Sequence changes in a minibinder designed against a Mesorhizobium metallophosphoesterase

The site on this Mesorhizobium metallophosphoesterase poses a mixed chemical problem. The edge of a β-strand offers backbone groups for hydrogen bonding, nonpolar side chains lie beside it, and charged and polar residues surround both. A binder has to cover the nonpolar surface while compensating for the water it strips from the polar groups.

Target sequence: MKDASAVFYAVGDVHGCLSLLKKIDLLIASDDQDREKIVVMLGDYVDRGPASAQVLDYLNTRPPANFRRICLAGNHEETMLSFLEDPTTNGGWLDYGGFETLRSYGIDTSEIVANRTRPKKLAQILESHIPGDHVEFLRQLPVMVCSPDYVMVHGGLRQGVPIADQLDHDLMWLRAGGDATPGHRANRVLIHGHTPVSTALITPHRICVDTEAYRTGVLSAVRVRSDEAVKVLSCTA

Starting sequence of the 69-residue minibinder: MKKIIARKISKGGENMPYDIYNVIVRDDDDDDERKRKRIIEILPPEQVDEIRELFKKNPSRITIEDEEE

Modelled complex:
Amino acid sequence: MKDASAVFYAVGDVHGCLSLLKKIDLLIASDDQDREKIVVMLGDYVDRGPASAQVLDYLNTRPPANFRRICLAGNHEETMLSFLEDPTTNGGWLDYGGFETLRSYGIDTSEIVANRTRPKKLAQILESHIPGDHVEFLRQLPVMVCSPDYVMVHGGLRQGVPIADQLDHDLMWLRAGGDATPGHRANRVLIHGHTPVSTALITPHRICVDTEAYRTGVLSAVRVRSDEAVKVLSCTA
Amino acid sequence: MKKIIARKISKGGENMPYDIYNVIVRDDDDDDERKRKRIIEILPPEQVDEIRELFKKNPSRITIEDEEE
Repeated sequence: MKDASAVFYAVGDVHGCLSLLKKIDLLIASDDQDREKIVVMLGDYVDRGPASAQVLDYLNTRPPANFRRICLAGNHEETMLSFLEDPTTNGGWLDYGGFETLRSYGIDTSEIVANRTRPKKLAQILESHIPGDHVEFLRQLPVMVCSPDYVMVHGGLRQGVPIADQLDHDLMWLRAGGDATPGHRANRVLIHGHTPVSTALITPHRICVDTEAYRTGVLSAVRVRSDEAVKVLSCTA
Repeated sequence: MKKIIARKISKGGENMPYDIYNVIVRDDDDDDERKRKRIIEILPPEQVDEIRELFKKNPSRITIEDEEE
């Protein structure tokens, strides 16, 4: 039997905080230098904070050596993609932090407001500023990571529904409240973001890592392995 | 009826004891890529059948494909 030498990390909601993202990557890279690392980004990379475009560009490039990075979709990525597909219908995104995201791409947001009922003009503005590979990155994001010991999603799992039957919308939008979610395998721990906590929440069945980086200046991650205590990593601006 | 396609996207090795799969779940007659559910499965190489167990109520449409190195 080969000796298992990999560990998992999960990183909370980034929301355009590029400097914190870079710092948490450095902390993870220097942590546990003996083992291979699987680093799961839990979603919500865009909106609210100042550097959403740069966060997407950073995540779409090769991670530090010996990382394997997996990026999950958050509800903000789903909402951004819906806006890009039909901006006249899906303008509500702008009020949930989308103006900050558009501004990070160098878009004059007064032009977006002035043209809100003109789909061809909006498409021209968005296409000229938002790289196609960013849109493709968003389109390909998975909604869930499953491993022998963990289920990782952005938002949560619906009570009473088997993991395989969970709806994408629920996975990205639910606010997880309870520790026990019917439909989990008994030996898997749920790891998620989306629902803000003041410090990483760790229970026997659920871990939440969203410390509201854009508001608090604190980005958090956890290191997990089933035979080890959970380690919390955090960085500040 | 659902079709489940599991593609290996990372091969395990001496220091990485897991294979990583991109699992795509879609309805048989739906070609819209935007509606496909994407799940990442991280499994020891001997446990690939866990993908089948995850979707066991509809296991007859599961295809497992390797990525070329």

All structures described here, and all verdicts on whether binding rises, falls or holds, come from computation rather than experiment.

In the starting model, the binder's third strand pairs with the target's strand edge: the backbones of binder R38, I40 and I42 form hydrogen bonds with target V143, M144 and C146. A binder loop carrying M16, P17 and Y18 lies against target A6 and its neighbours, while the binder's helix reaches target I163 and A164. Below, residues belong to the binder unless assigned to the target. Each trial mutates the template, meaning the best design so far, and is compared with it.

Trial 1 makes N15K at a loop position where the asparagine rests against target E36. The predicted effect of N15K on binding is neutral, and the template stays as it is. The lysine only grazes target S5, A6, D34 and E36, and P17 loses its contact with target A6. Although two acidic residues are nearby, no salt bridge forms, perhaps because the flexible lysine remains largely solvated.

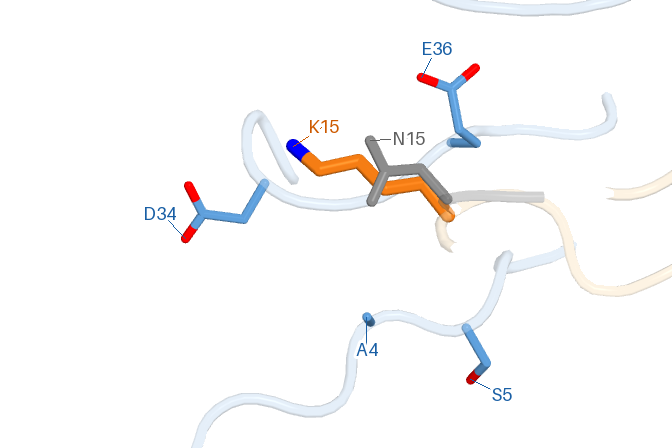
N15K beside target A4, S5, D34 and E36, with the old side chain in gray, the new one in orange and target residues in blue. In every panel, a dashed line is a polar contact in that particular model; the text follows the consensus of the predictions, so the two can differ.

Trial 2 places I40Y in the middle of the paired strand, where the isoleucine sits against target I70, P142 and V145. I40Y yields a binder predicted to grip the target far less firmly than the template does. No reliable bound arrangement emerges, so the tyrosine's contacts cannot be described. A large ring with a polar hydroxyl may simply not fit this nonpolar space.

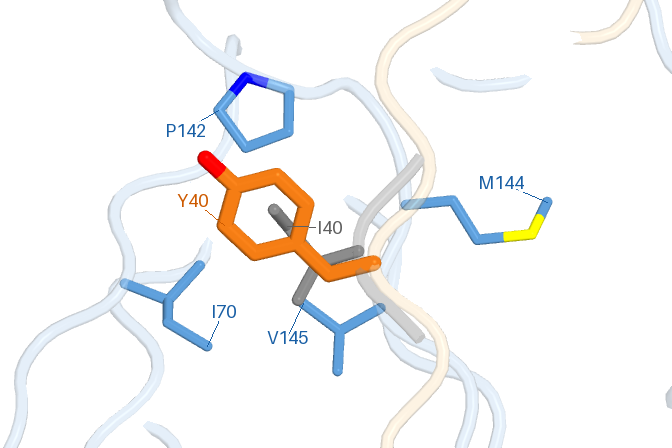
I40Y with target I70, P142, M144 and V145.

Trial 3 tests I40L, replacing the same isoleucine, against the same nonpolar patch, with its isomer. In the model, the I40L change seems to hurt greatly. Leucine keeps the backbone hydrogen bonds and the contacts with target I70 and P142, but misses target V145. Nearby, E41 gains contact with target C146 and I42 loses target S147. Since size and hydrophobicity hardly change, shape is the likely cause: isoleucine branches at the β-carbon, which suits a strand and may direct its atoms toward target V145.

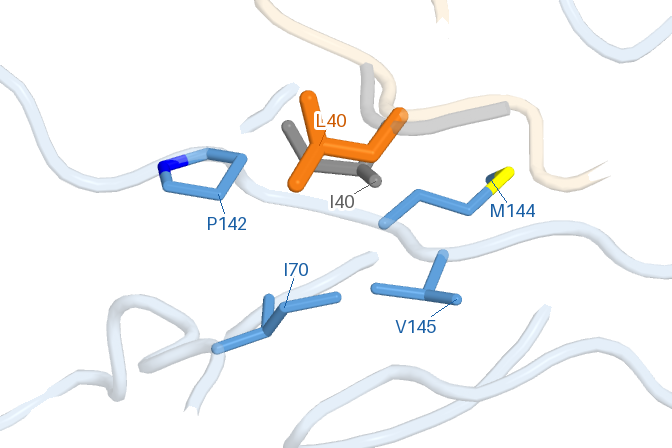
I40L with target I70, P142, M144 and V145.

Trial 4 introduces L54M in the helix, where the leucine touches target I163. Predicted binding under L54M is improved, and this design becomes the template. Methionine retains target I163 and also reaches target C146 and A164. Elsewhere, K37 settles against target D168 and N58 gains a hydrogen bond to target D165. The longer, unbranched side chain probably adapts better to this part of the surface.

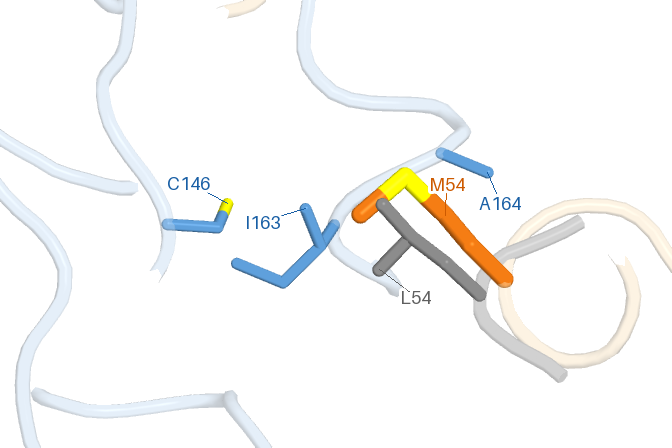
L54M with target C146, I163 and A164.

Trial 5 combines Y18F+I42M. The loop tyrosine contacts target A6, F8 and P148, and the strand isoleucine contacts target F8, I38, V145 and S147. The computed effect of the pair on binding is negative, and neither mutation is kept. Both new residues retain their predecessors' partners, and methionine adds target I70, so the contacts do not explain the loss. Methionine's greater flexibility could be a cost in the strand, but this trial alone cannot separate the two mutations.

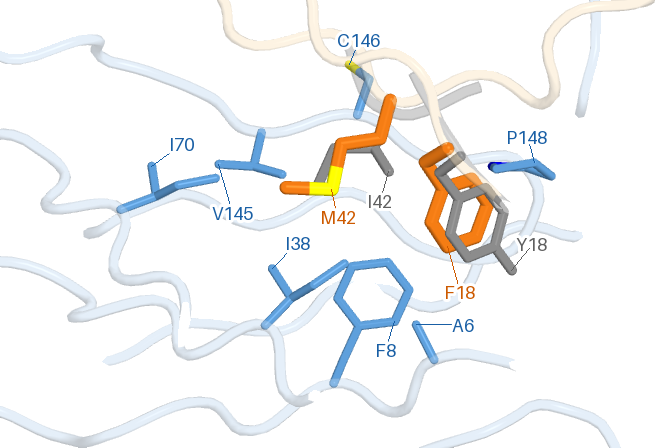
Y18F+I42M with target A6, F8, I38, I70, V145, C146 and P148.

Trial 6 makes N22R+N58I. N22, in the second strand, has no lasting contact with the target, while N58, in the loop after the helix, hydrogen bonds to target D165. The pair yields a binder expected to grip the target more firmly, and both mutations join L54M in the template. The arginine lies along target Q140 and hydrogen bonds to its side chain and backbone, and the isoleucine trades the bond to target D165 for packing against target A164. R38 also gains target L141, while M54 loses target C146. Longer polar reach at one position and added nonpolar contact at the other are both plausible benefits, and neither can be credited alone.

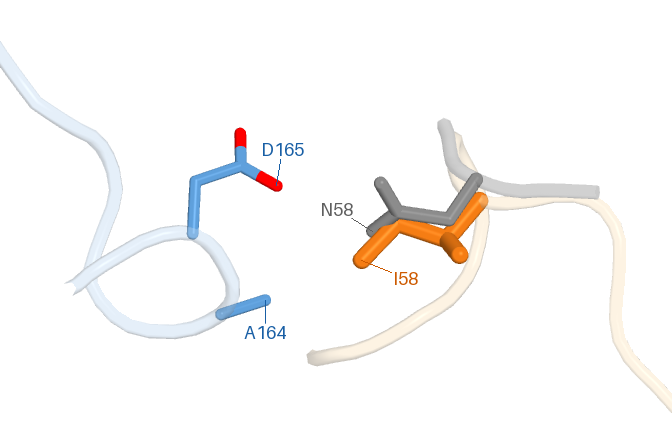
N58I with target A164 and D165.

Trial 7 tests S10W+P44D. S10, in the first strand, hydrogen bonds to target R68, and the loop residue P44 just brushes target P148. The change seems to hurt predicted binding severely. Tryptophan leans on target R68 without the hydrogen bond, and aspartate finds no steady partner. M16 also loses target R68, and P17 loses target A6. The bulky indole may displace the neighbouring loop, although a cost from the aspartate cannot be excluded.

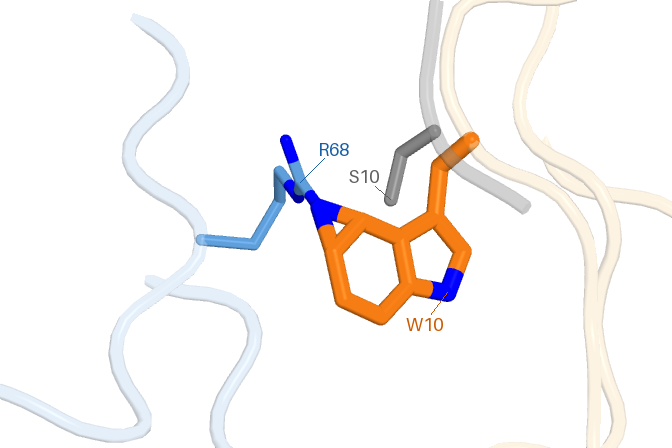
S10W with target R68.

Trial 8 introduces R34K in a loop, where the arginine touches target L81 and E85 and forms a salt bridge with the latter. Modelled binding under R34K is preserved, and the template is unchanged. Lysine still touches target E85 but has neither the salt bridge nor the contact with target L81. Those interactions probably add little, as is common for ion pairs that compete with water.

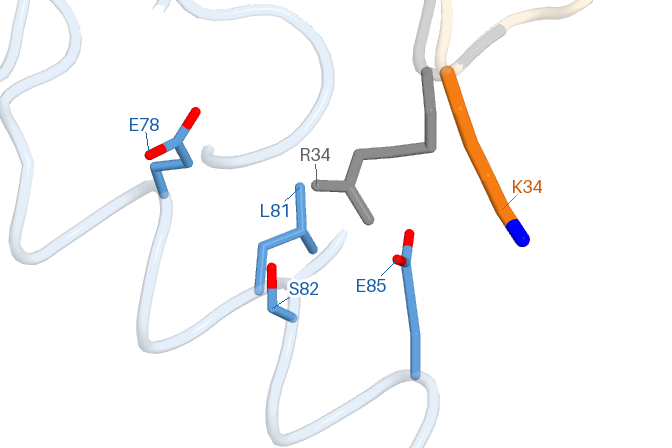
R34K with target E78, L81, S82 and E85.

Trial 9 makes Y18F alone, removing the hydroxyl from the ring that meets target A6, F8 and P148. The predicted effect on binding is neutral, and the template keeps tyrosine. Phenylalanine contacts the same residues, suggesting that the hydroxyl is dispensable. This points to I42M as the likelier liability in trial 5, although that trial uses an earlier template.

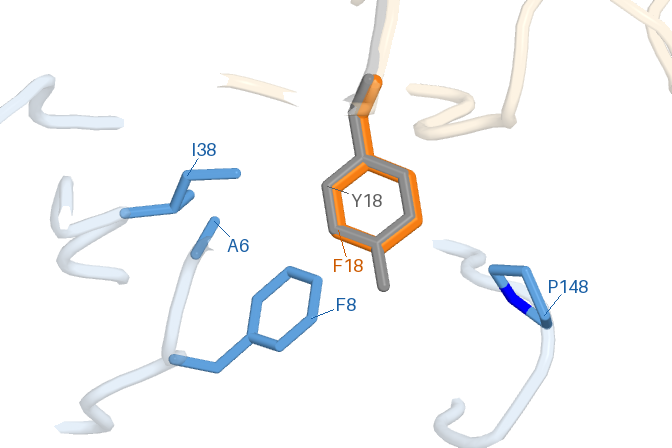
Y18F with target A6, F8, I38 and P148.

Trial 10 combines K11R+I40F. The loop lysine skims target R68, and I40 occupies the patch formed by target I70, P142 and V145. The resulting binder is computed to hold the target far less firmly than the template does. Arginine makes no stable contact, and phenylalanine keeps the strand pairing but, like leucine, misses target V145. P17 loses target A6, Y18 loses target F8, and R22 loses its bond to the backbone of target Q140. I40F is not isolated here, but a poor fit would agree with both earlier substitutions at this position.

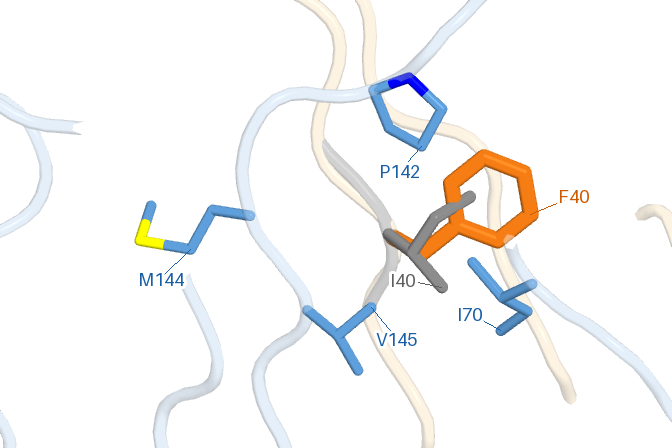
I40F with target I70, P142, M144 and V145.

Trial 11 tests Y18I, putting an aliphatic side chain where the ring contacts target A6, F8 and P148. The Y18I change is predicted to hurt badly. Isoleucine makes only glancing contact with target A6, I38 and R68. Although M54 regains target C146, M16, P17 and I42 lose target R68, A6 and S147, respectively. Given that phenylalanine is tolerated, the position appears to need the reach and flat face of an aromatic ring.

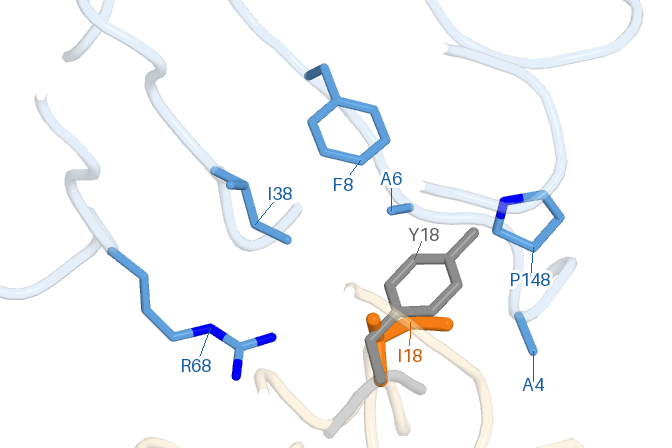
Y18I with target A4, A6, F8, I38, R68 and P148.

Trial 12 places I20W in the second strand, where the isoleucine lightly touches target I38, R68 and I70. Computed binding under I20W is impaired. Tryptophan packs against these residues and M54 regains target C146, but R22 loses its bond to the backbone of target Q140, I42 loses target S147, and M54 loses target I163. The large ring may act as a wedge, improving local contact while shifting the rest of the interface.

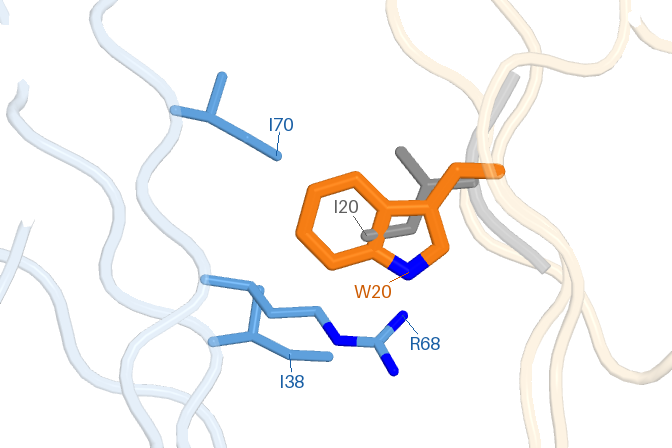
I20W with target I38, R68 and I70.

Trial 13 makes R34Q, removing the charge from the residue that touches target L81 and pairs with target E85. The expected effect on binding is neutral, and arginine stays in the template. Glutamine forms a hydrogen bond with target E85. Together with R34K, this suggests that the position requires neither a salt bridge nor a positive charge.

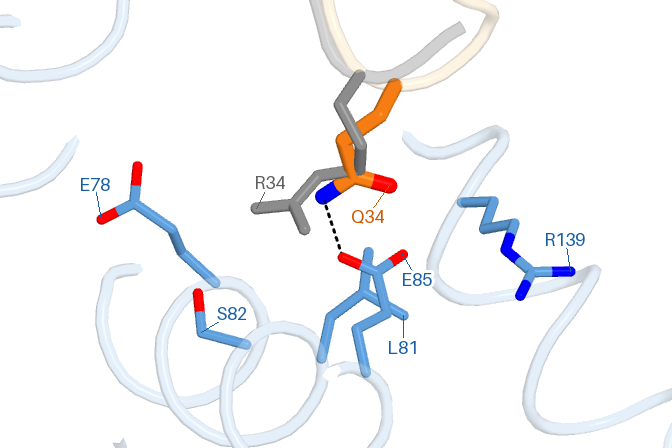
R34Q with target E78, L81, S82, E85 and R139.

Trial 14 introduces I4V in the first strand, at a residue with no persistent target contact. I4V yields a binder predicted to grip the target about as firmly as the template does, and it is not adopted. Valine likewise stays out of the interface, and the fold presumably tolerates the slightly smaller side chain.

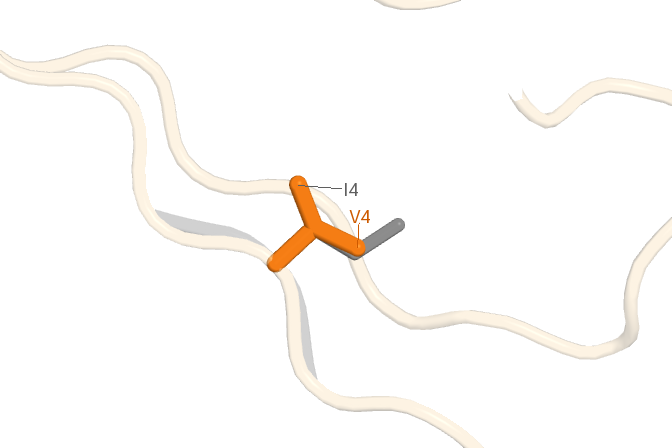
I4V, with no target residue near enough to be drawn.

Trial 15 tests I39L in the paired strand, where the isoleucine lies against target M144. The I39L change seems to do essentially nothing to modelled binding, so the template stands. Leucine keeps that contact, I20 gains packing against target R68, and R34 loses its salt bridge with target E85. Successive side chains in a strand point to opposite faces, which may explain why position 39 accepts a swap that position 40 does not.

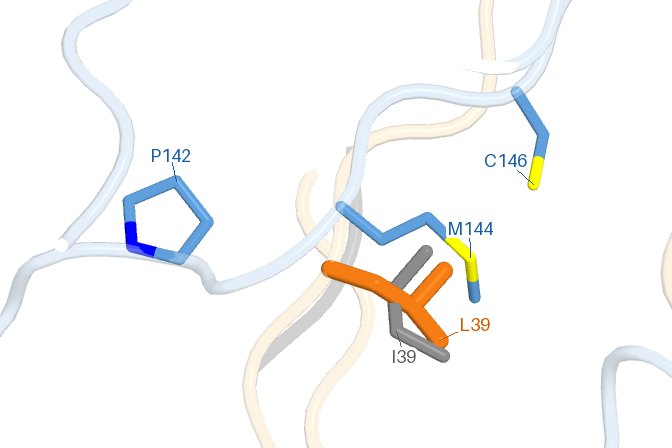
I39L with target P142, M144 and C146.

Trial 16 combines Y18F+I58R, changing the ring against target A6, F8 and P148 and the isoleucine against target A164. Predicted binding under this pair is impaired. Arginine retains target A164 and adds a salt bridge with target D165, while phenylalanine here loses target F8 and P17 moves from target A6 to target A4. Because Y18F alone is neutral on this template, the loss probably arises from I58R or the combination. The new ion pair may not repay the cost of desolvating and ordering an arginine.

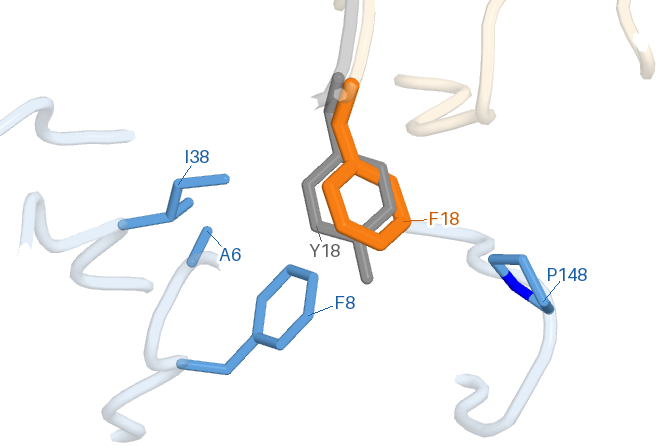
Y18F with target A6, F8, I38 and P148.

Trial 17 makes P44K+I58V, replacing the proline that brushes target P148 and the isoleucine that rests on target A164. The computed effect on binding is neutral, and neither mutation is carried forward. Lysine has no steady partner, valine only grazes target A164 and D165, and M54 loses target A164. Unless the mutations offset each other, neither the proline nor close packing at position 58 appears essential.

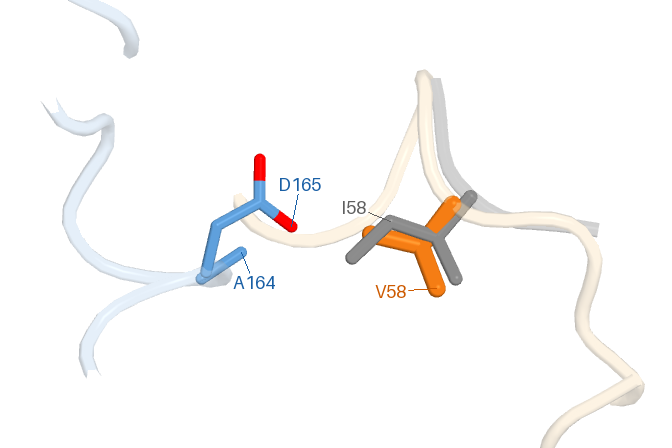
I58V with target A164 and D165.

Trial 18 tests R38Y+M54V. In the paired strand, R38 lies across target Q140, L141 and P142 and hydrogen bonds to the backbone of target R139, while M54 contacts target I163 and A164. The pair yields a binder expected to grip the target less firmly than the template does. Tyrosine keeps the backbone pairing and hydrogen bonds to target Q140, but loses target R139 and L141, and valine reaches only target A164. K37 gains target V143, whereas R34 stops packing against target E85 and sits near the like-charged target R139. Shorter reach from the helix and a rearranged polar network could each contribute.

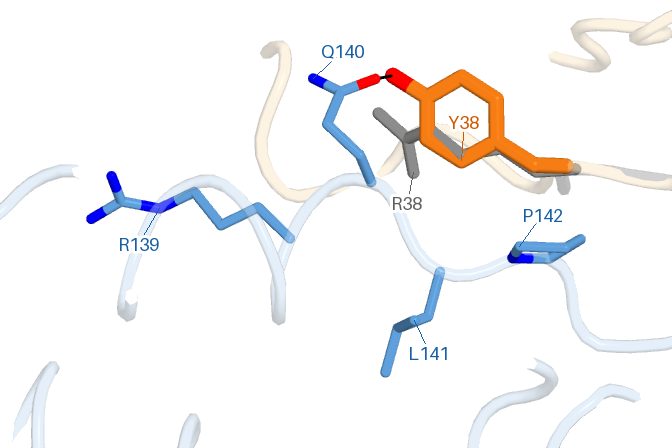
R38Y with target R139, Q140, L141 and P142.

The best design overall is the template established in trial 6, which carries N22R+L54M+N58I. It is predicted to bind far better than the starting design, and its interface is modelled with confidence.

Final sequence: MKKIIARKISKGGENMPYDIYRVIVRDDDDDDERKRKRIIEILPPEQVDEIREMFKKIPSRITIEDEEE

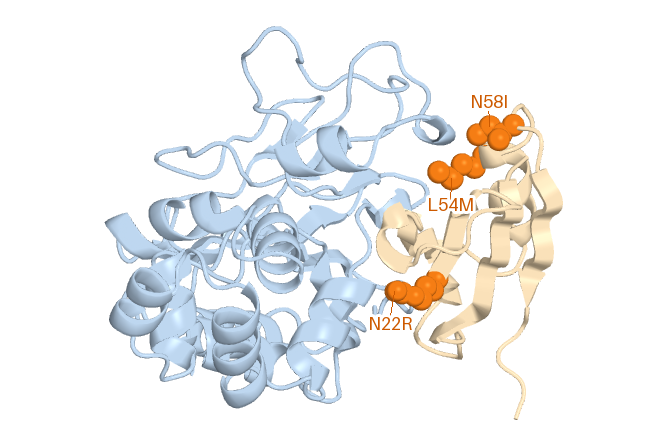
The whole final complex, with the target in pale blue, the binder in pale orange and side chains that differ from the start as orange spheres.

The predictions favor a binder that pairs its third strand with target V143, M144 and C146 and closely matches the adjacent nonpolar surface. Position 40 appears the most demanding, with isoleucine against target I70, P142 and V145 strongly preferred over leucine or an aromatic ring. Isoleucine is probably also preferable to methionine at position 42. Position 18 calls for an aromatic side chain, either tyrosine or phenylalanine, against target A6, F8 and P148.

Around this core, the predictions favor methionine at position 54 against target I163 and A164, and the combination of an arginine at position 22, reaching target Q140, with a branched nonpolar residue at position 58. Serine at position 10 and arginine at position 38 are worth retaining, although each is changed only as part of a pair. Positions 4, 15, 34 and 39 tolerate the substitutions tried. Tryptophan at position 20, and possibly at position 10, is best avoided, as is the assumption that an added contact or salt bridge will by itself strengthen predicted binding.